# A Minibinder at an Arginine Loop of 3-Aminobutyryl-CoA Ammonia-Lyase

An arginine projected from a loop at the binding site of the target, 3-aminobutyryl-CoA ammonia-lyase from Actinoplanes. Beside it lay strands bearing nonpolar side chains and lysines. All structures here were computed, and every binding outcome came from scoring their interfaces rather than from measurement.

Target sequence: MITVTHRRYVPYAHAHYAGNLVDGAYSLGLFGDVATEICIRLDGDEGLFASYDDVQFKAPVRAGDVLEISGTVTKTGTRSRKIAFEVRVVCRGTGGSAAEVLPEPIVATTAVGTVVVPAKP

Starting binder sequence: SSDQMLDELMRKYGIMKRLLAKAKQGDKKARAELKVIAAELIPLAKELKAKLENEKATGETPGSEEELKYIMNVVKNVLQYSKAAEEWLKSN

Here is the predicted structure of the unmutated complex.
């Protein structure tokens, strides 16, 4: 079982709504980045994302958050890799430039996705 | 074979994505190459889609029906984005 984790500070340019909320699509883009690294490591190819199953938006993501974005391979086919994804907020602003490391990470978004890989990279 | 066609499709699409990024930055050589590779990808994707549909209909698919679904999604997306690259070239 392979897991890849990225870390990312969410730029304020991505604030979309009141309260510096970030569009849910931002998290899905980050899952794509994790999936690409997984495919490189396993298959020597970036792969092509085929579909998502079961996308859940459990808590908001805000500009200024520091995120951990993880993907774990849960099923391997001949030309497919099924991946369970999770975004966790690990740091968050408390006002102005002040911020904290959260005592417990907040699971913000989960998804299951599938990528297709070539037989011969 | 459909395996060989899929490998070729994925390789060419990887090249197309990089050329598109460079062309959007004003690279004229990349723009010319983008036109060629998008024109190659469109018929390849259409032919592969048809071949996979035939293999499904005749029960000749080597993998699971679930995996074929994912492969078909990829082929359809490559077709769509290759056509979008041609439209971008016409508009820019």
């Amino acid at each position: 079982m392979i897991t890849v984790t990225h870390r990312r500070y969410v730029p304020y340019a991505h604030a979309h709504y009141a309260g510096n909320l970030v569009d849910g699509a931002y998290s899905l883009g980050l899952f794509g980045d994790v999936a690409t690294e997984i495919c490189i490591r396993l298959d020597g190819d970036e792969g092509l994302f085929a579909s998502y199953d079961d996308v859940q938006f459990k808590a908001p993501v805000r500009a200024g958050d520091v995120l951990e974005i993880s993907g774990t391979v849960t099923k391997t086919g001949t030309r497919s890799r099924k991946i369970a994804f999770e975004v966790r907020v690990v740091c968050r602003g408390t006002g102005g430039s002040a911020a904290e490391v959260l005592p417990e990470p907040i699971v913000a978004t989960t998804a299951v996705g599938t990528v297709v890989v070539p037989a011969k990279p | 074979s459909s395996d060989q066609m899929l490998d070729e499709l994925m390789r060419k699409y990887g090249i197309m994505k990089r050329l598109l990024a460079k062309a959007k930055q004003g690279d004229k050589k990349a723009r010319a190459e983008l036109k060629v590779i998008a024109a190659e990808l469109i018929p390849l994707a259409k032919e592969l889609k048809a071949k996979l549909e035939n293999e499904k209909a005749t029960g000749e698919t080597p993998g699971s029906e679930e995996e074929l679904k994912y492969i078909m999604n990829v082929v359809k997306n490559v077709l769509q984005y290759s056509k979008a690259a041609e439209e971008w070239l016409k508009s820019n």

The 92-residue binder met that arginine, R79, with D3, L6 and D7 of helix 1 and E67 of helix 3. Binder M10, Y13, I71 and V74 covered a nonpolar patch around target L48 and V116, while binder E66 paired with target K75 and K82. Each design was made from, and compared with, the best so far, called the reference. All edits were to the binder.

## A85V

A85V left predicted binding about unchanged. Neither alanine nor valine made steady contact with the target from this helix 3 position, so the added bulk presumably had nothing to engage. The starting design remained the reference.

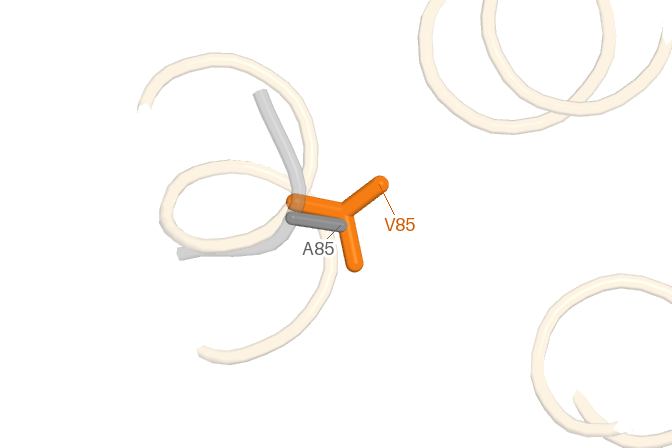
A85V is shown with the old side chain gray and the new one orange; target residues, blue in close-ups, are too distant to appear. Dashes in these pictures mark polar contacts in a single prediction; only those that persist from model to model count as bonds in the text.

## E67R

E67R scored below the reference and was dropped. The glutamate had hydrogen-bonded to the backbone of target T78, R79 and S80, and to the S80 side chain. With arginine, the binder could not be placed reliably. Backbone NH groups suit an acceptor such as a carboxylate, so a positively charged donor was probably a poor match, especially beside R79.

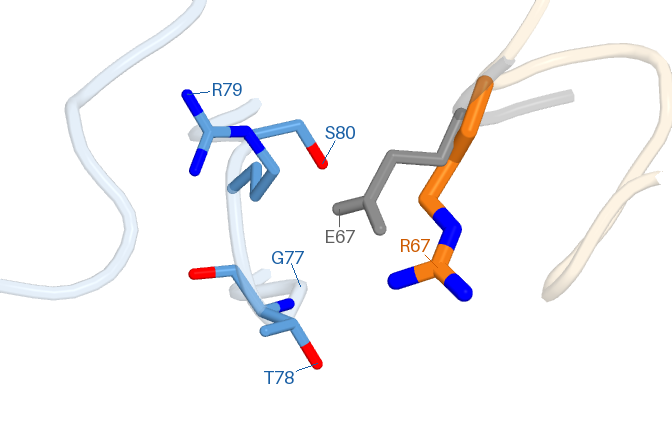
E67R is shown with target G77, T78, R79 and S80.

## M10I, E67A and N73L

The combination of M10I, E67A and N73L ranked far worse. In the reference, M10 lay against target L48 and V116 through P118, E67 held the arginine loop, and N73 on helix 3 touched target A50. The edited complex was too uncertain to interpret. Losing the carboxylate or the reach of methionine could each have been costly, but their effects were not separated.

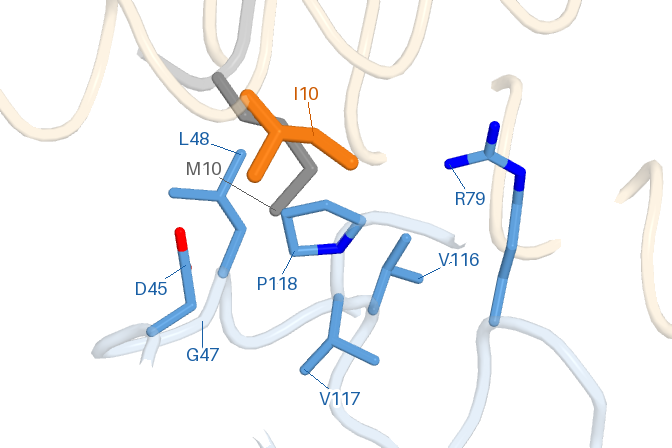
M10I is shown with target residues including L48, V116, V117 and P118.

## D3I

Predicted binding was reduced by D3I. Near the start of helix 1, aspartate had formed a salt bridge and a backbone hydrogen bond with target R79, whereas isoleucine only grazed target R79 and A119. The edit apparently gave up a charge pair for little nonpolar contact.

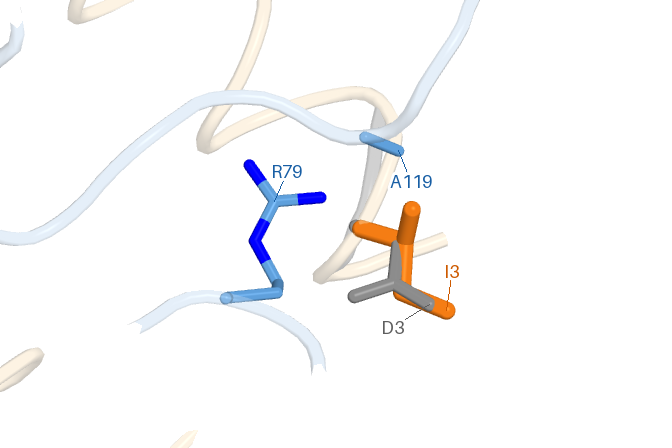
D3I appears beside target R79 and A119.

## L6A, Y70F and N73D

With L6A, Y70F and N73D, the design was inferior by the score. A6 scarcely reached target R79. On helix 3, Y70 had touched target A50 and T114 and hydrogen-bonded to K82; phenylalanine, lacking the hydroxyl, rested against S80 and T114. Binder D73 still met target A50, but binder E67 lost part of its hold on the loop while gaining contact with target G77. The cost could not be assigned to one edit.

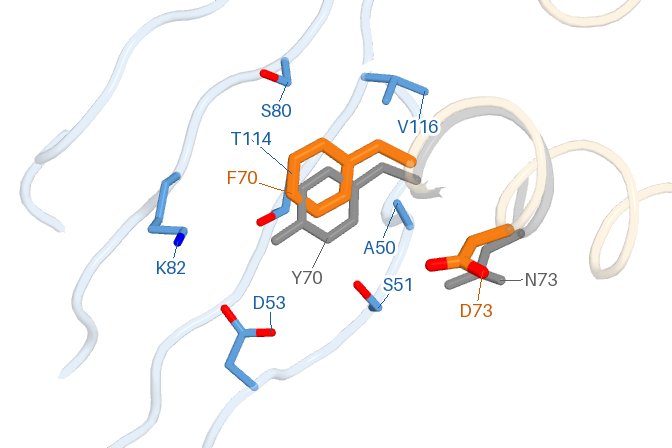
Y70F and N73D are shown with target residues including A50, S80, K82 and T114.

## Y70R and I71P

Y70R with I71P scored far below the reference. I71 had leaned on target V116, but no dependable arrangement emerged for the new residues. Proline may have distorted helix 3, and arginine may have been repelled by target K82, the tyrosine's former partner.

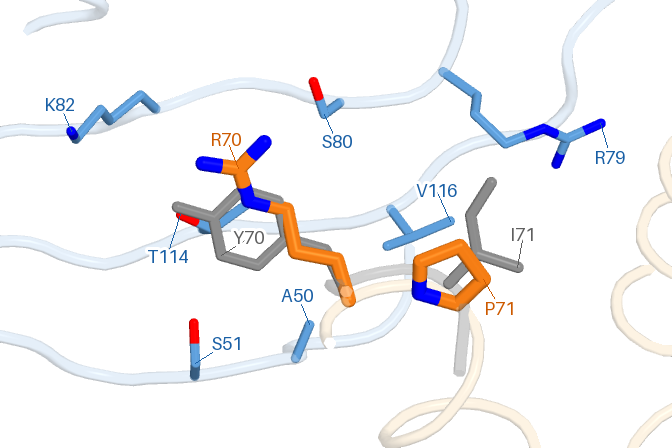
Y70R and I71P appear with target residues including A50, K82, T114 and V116.

## D7W, E66W and N73W

D7W, E66W and N73W together ranked about level with the reference and were not kept. W7 lay against target P118, giving up a salt bridge to R79 and a hydrogen bond to the A119 backbone. On helix 3, W66 traded the lysine salt bridges for packing against target K75 and G77, and W73 met target S51 in place of A50. New contacts, including a hydrogen bond from binder S2 to target R79, plausibly offset the lost ones.

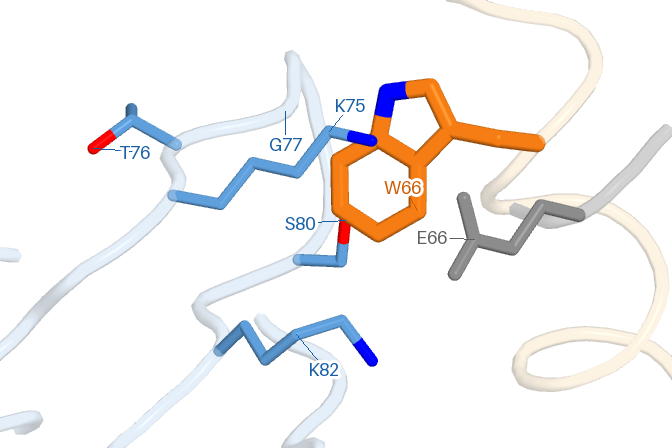
E66W is shown with target K75, T76, G77, S80 and K82.

## Y70A

Y70A improved predicted binding, and this design became the reference. Alanine only brushed target A50, T114 and V116, and the hydrogen bond to K82 was gone. Elsewhere, binder E67 gained contact with target G77, while binder D3 lost its backbone hydrogen bond to target R79. These contacts did not readily explain the gain; perhaps removing the ring let helix 3 sit more comfortably against the strands.

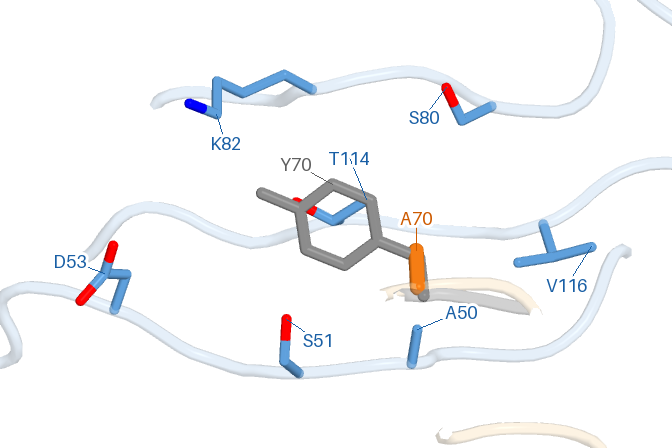
Y70A appears with target residues including A50, K82, T114 and V116.

## M10R

M10R was expected to hurt binding greatly. Methionine had nestled among target G47, L48, V116, V117 and P118. Arginine retained some of that packing and added a salt bridge to target D45 and a hydrogen bond to the V116 backbone. However, binder D7 lost its links to target R79 and A119. The new bonds probably could not repay that loss and the cost of placing a charge in nonpolar surroundings.

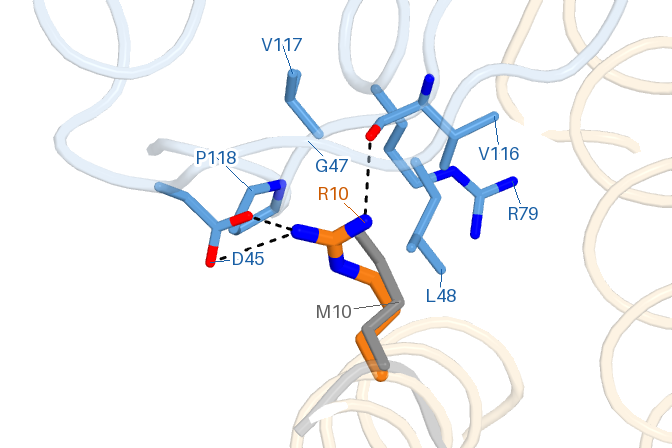
M10R is shown with target residues including D45, L48, R79 and V116.

## M10V and E67D

Pairing M10V with E67D sharply reduced predicted binding. Valine reached only target L48, leaving V116 through P118 without their partner. Aspartate kept hydrogen bonds to target S80 and the T78 backbone, but not to the R79 and S80 backbones. Both side chains had been shortened, and either could have contributed.

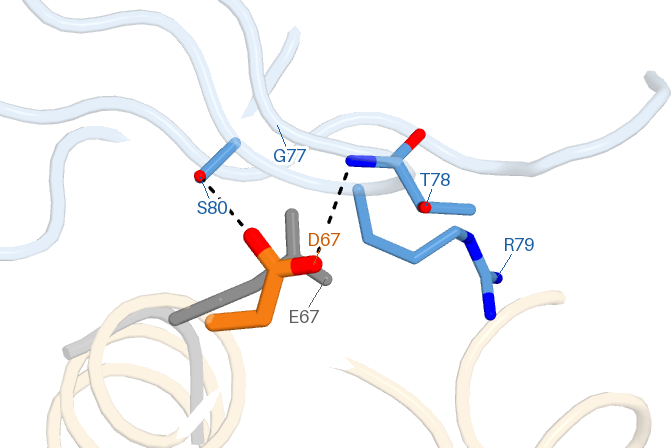
E67D appears with target G77, T78, R79 and S80.

## A70N and I71D

The design carrying A70N and I71D was far inferior by the score. Its placement on the target was uncertain, so new contacts could not be read. I71 had rested against target R79 and V116, and a carboxylate would plausibly be unwelcome beside the valine. Asparagine also added polar bulk where alanine had hardly met the strands.

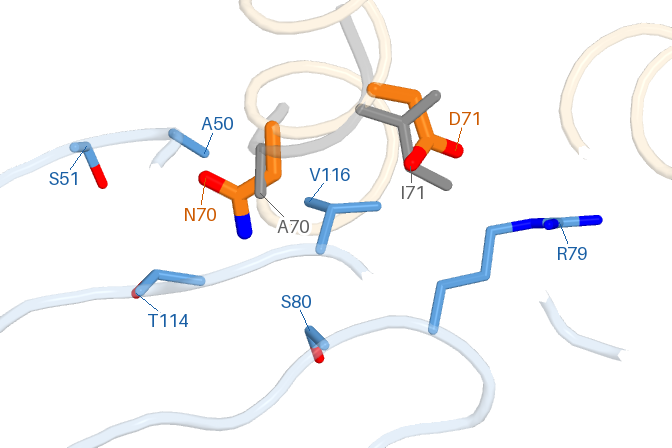
A70N and I71D are shown with target residues including A50, R79, T114 and V116.

## L6A and V74A

Together, L6A and V74A ranked worse. A6 nearly lost touch with target R79. On helix 3, V74 had spanned target L48, A50 and V116, whereas alanine reached only L48. Binder M10 and I71 also lost contact with target L48 and V116, respectively. Thinner packing seemed to outweigh a new hydrogen bond from binder N77 to the backbone of target F49.

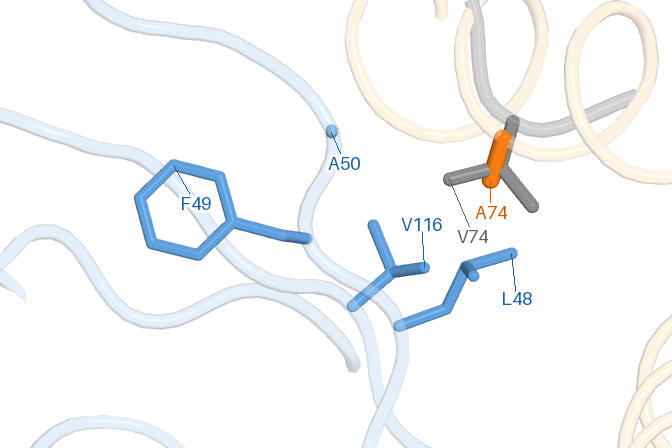
V74A appears with target L48, F49, A50 and V116.

## L6M and Y81E

L6M with Y81E scored above the reference, and both were carried forward. Methionine lay against target R79 as leucine had, and binder D3 regained its backbone hydrogen bond to that arginine. Position 81 on helix 3 had no lasting target contact before or after. The restored bond or a more negative overall charge near this basic site may have helped, but neither edit was tested alone.

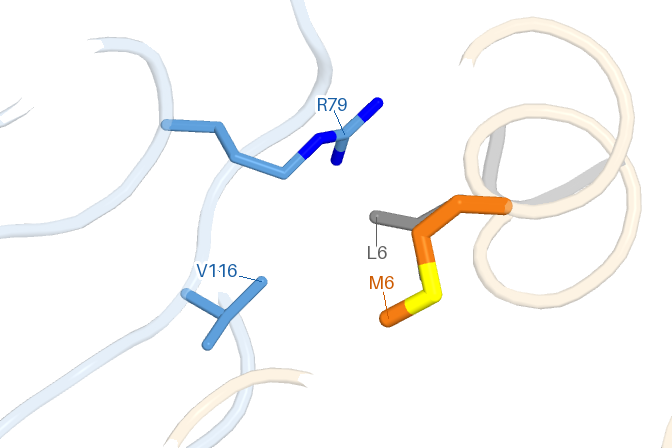
L6M is shown beside target R79 and V116.

## D7I, E66D and N73Y

Predicted binding was greatly reduced by D7I, E66D and N73Y. I7 still touched target P118 but could not bond to R79 or A119. The shorter D66 lost the lysine salt bridges and only skimmed target K82, while Y73 stayed against target A50. Binder M6 also parted from target R79, although binder S2 gained a hydrogen bond to it. Unlike the earlier tryptophans, these residues apparently offered too little packing to replace the charge pairs.

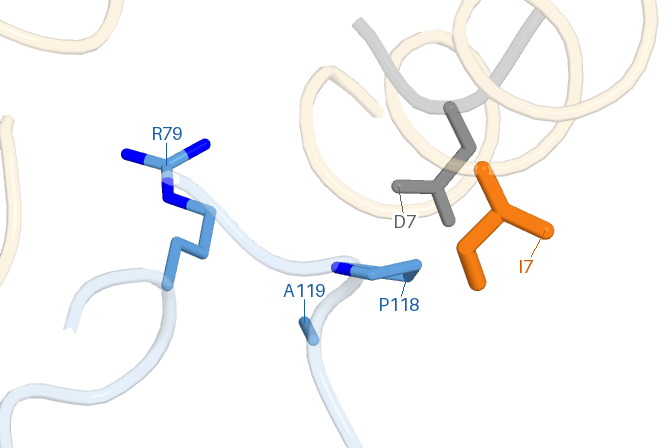
D7I appears with target R79, P118 and A119.

## M6L, G63F and E67D

The design with M6L, G63F and E67D was superior by the score and became the reference. Glycine in the binder loop had made no steady contact, but F63 settled against target R79, as did the restored L6. Aromatic rings pair well with arginine, which suggested one source of the gain without isolating it. D67 kept the hydrogen bonds to target S80 and the backbone of T78 through S80, so aspartate could reach them in this setting.

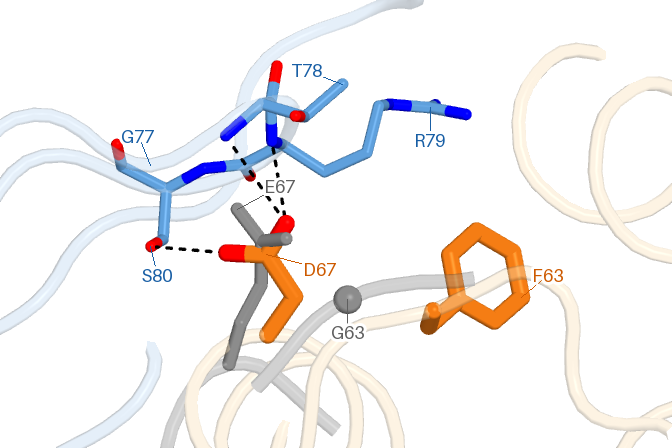
E67D and G63F are shown with target G77, T78, R79 and S80.

## L6R and Y13A

L6R and Y13A jointly ranked far worse. R6 gained contact with target P118 and a hydrogen bond to the V117 backbone, but brought positive charge close to R79, which lost its salt bridge to binder D7 and its contact with binder F63. On helix 1, A13 retained little of the tyrosine's contact with target L48. Repulsion and lost packing were both plausible causes.

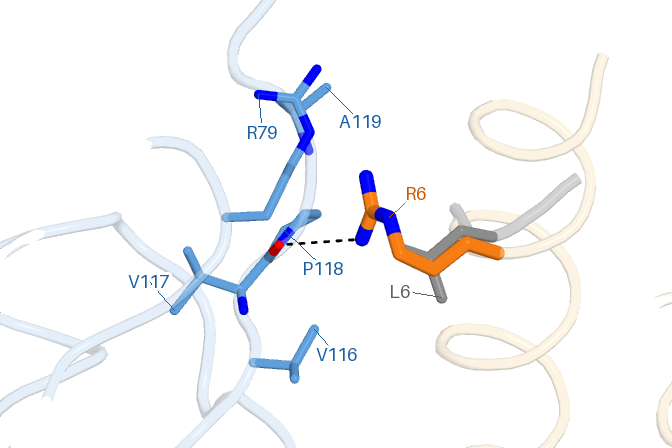
L6R appears with target R79, V116, V117, P118 and A119.

## L6R, F63H and E66L

Combining L6R, F63H and E66L was expected to hurt binding severely. No trustworthy bound arrangement was obtained. L6 and F63 had both lain against target R79, and E66 had bridged to target K75 and K82. Adding a positive charge while removing a negative one probably suited this basic surface poorly; the part played by histidine was unresolved.

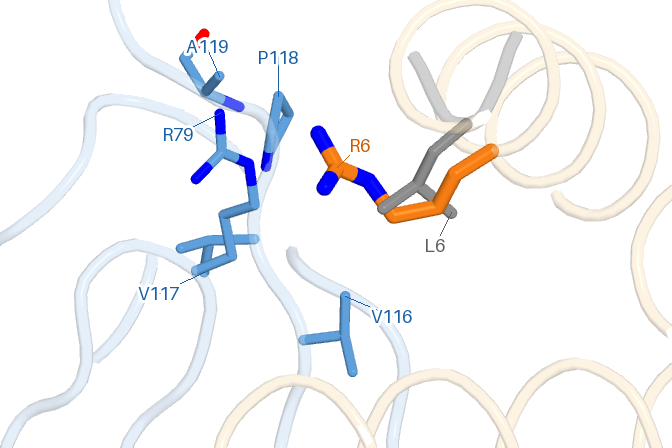
L6R is shown with target R79 and the stretch from V116 to A119.

## The final design: G63F, E67D, Y70A and Y81E

The best design was the one produced by M6L, G63F and E67D, which inherited Y70A and Y81E. It ranked far better than the start, and its interface was predicted with confidence.

Final binder sequence: SSDQMLDELMRKYGIMKRLLAKAKQGDKKARAELKVIAAELIPLAKELKAKLENEKATGETPFSEEDLKAIMNVVKNVLQESKAAEEWLKSN

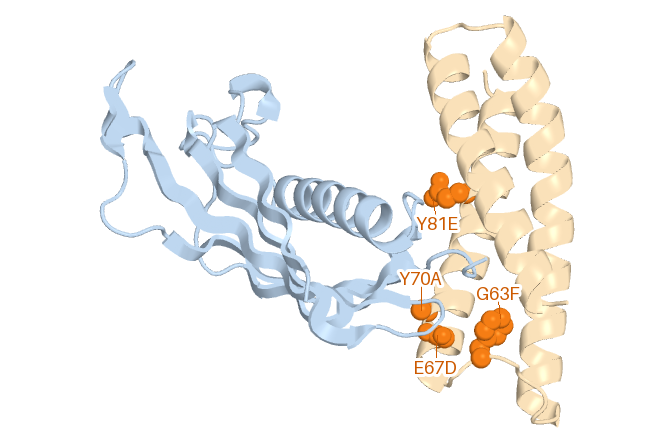
The final complex is shown with the target pale blue, the binder pale orange and the side chains that differ from the start as orange spheres.

## What the target wanted from a binder

The predictions favored surrounding target R79 with acids at binder positions 3 and 7 and leucine or methionine at 6, joined in the best design by phenylalanine at 63. They favored a carboxylate at 67 to accept hydrogen bonds from target T78 through S80, and glutamate at 66 to reach target K75 and K82, although tryptophans at 7, 66 and 73 together were tolerated.

Over target L48, A50 and V116, the preferred binder residues were M10, Y13, I71 and V74, with N73 alongside and a small alanine at 70. Positions 81 and 85 made no steady contact. The rankings argued against arginine at 10 or 67. Less directly, because those edits came in groups, they also argued against arginine at 6, proline or aspartate at 71, and shortening the side chains that packed against the arginine and the nonpolar patch.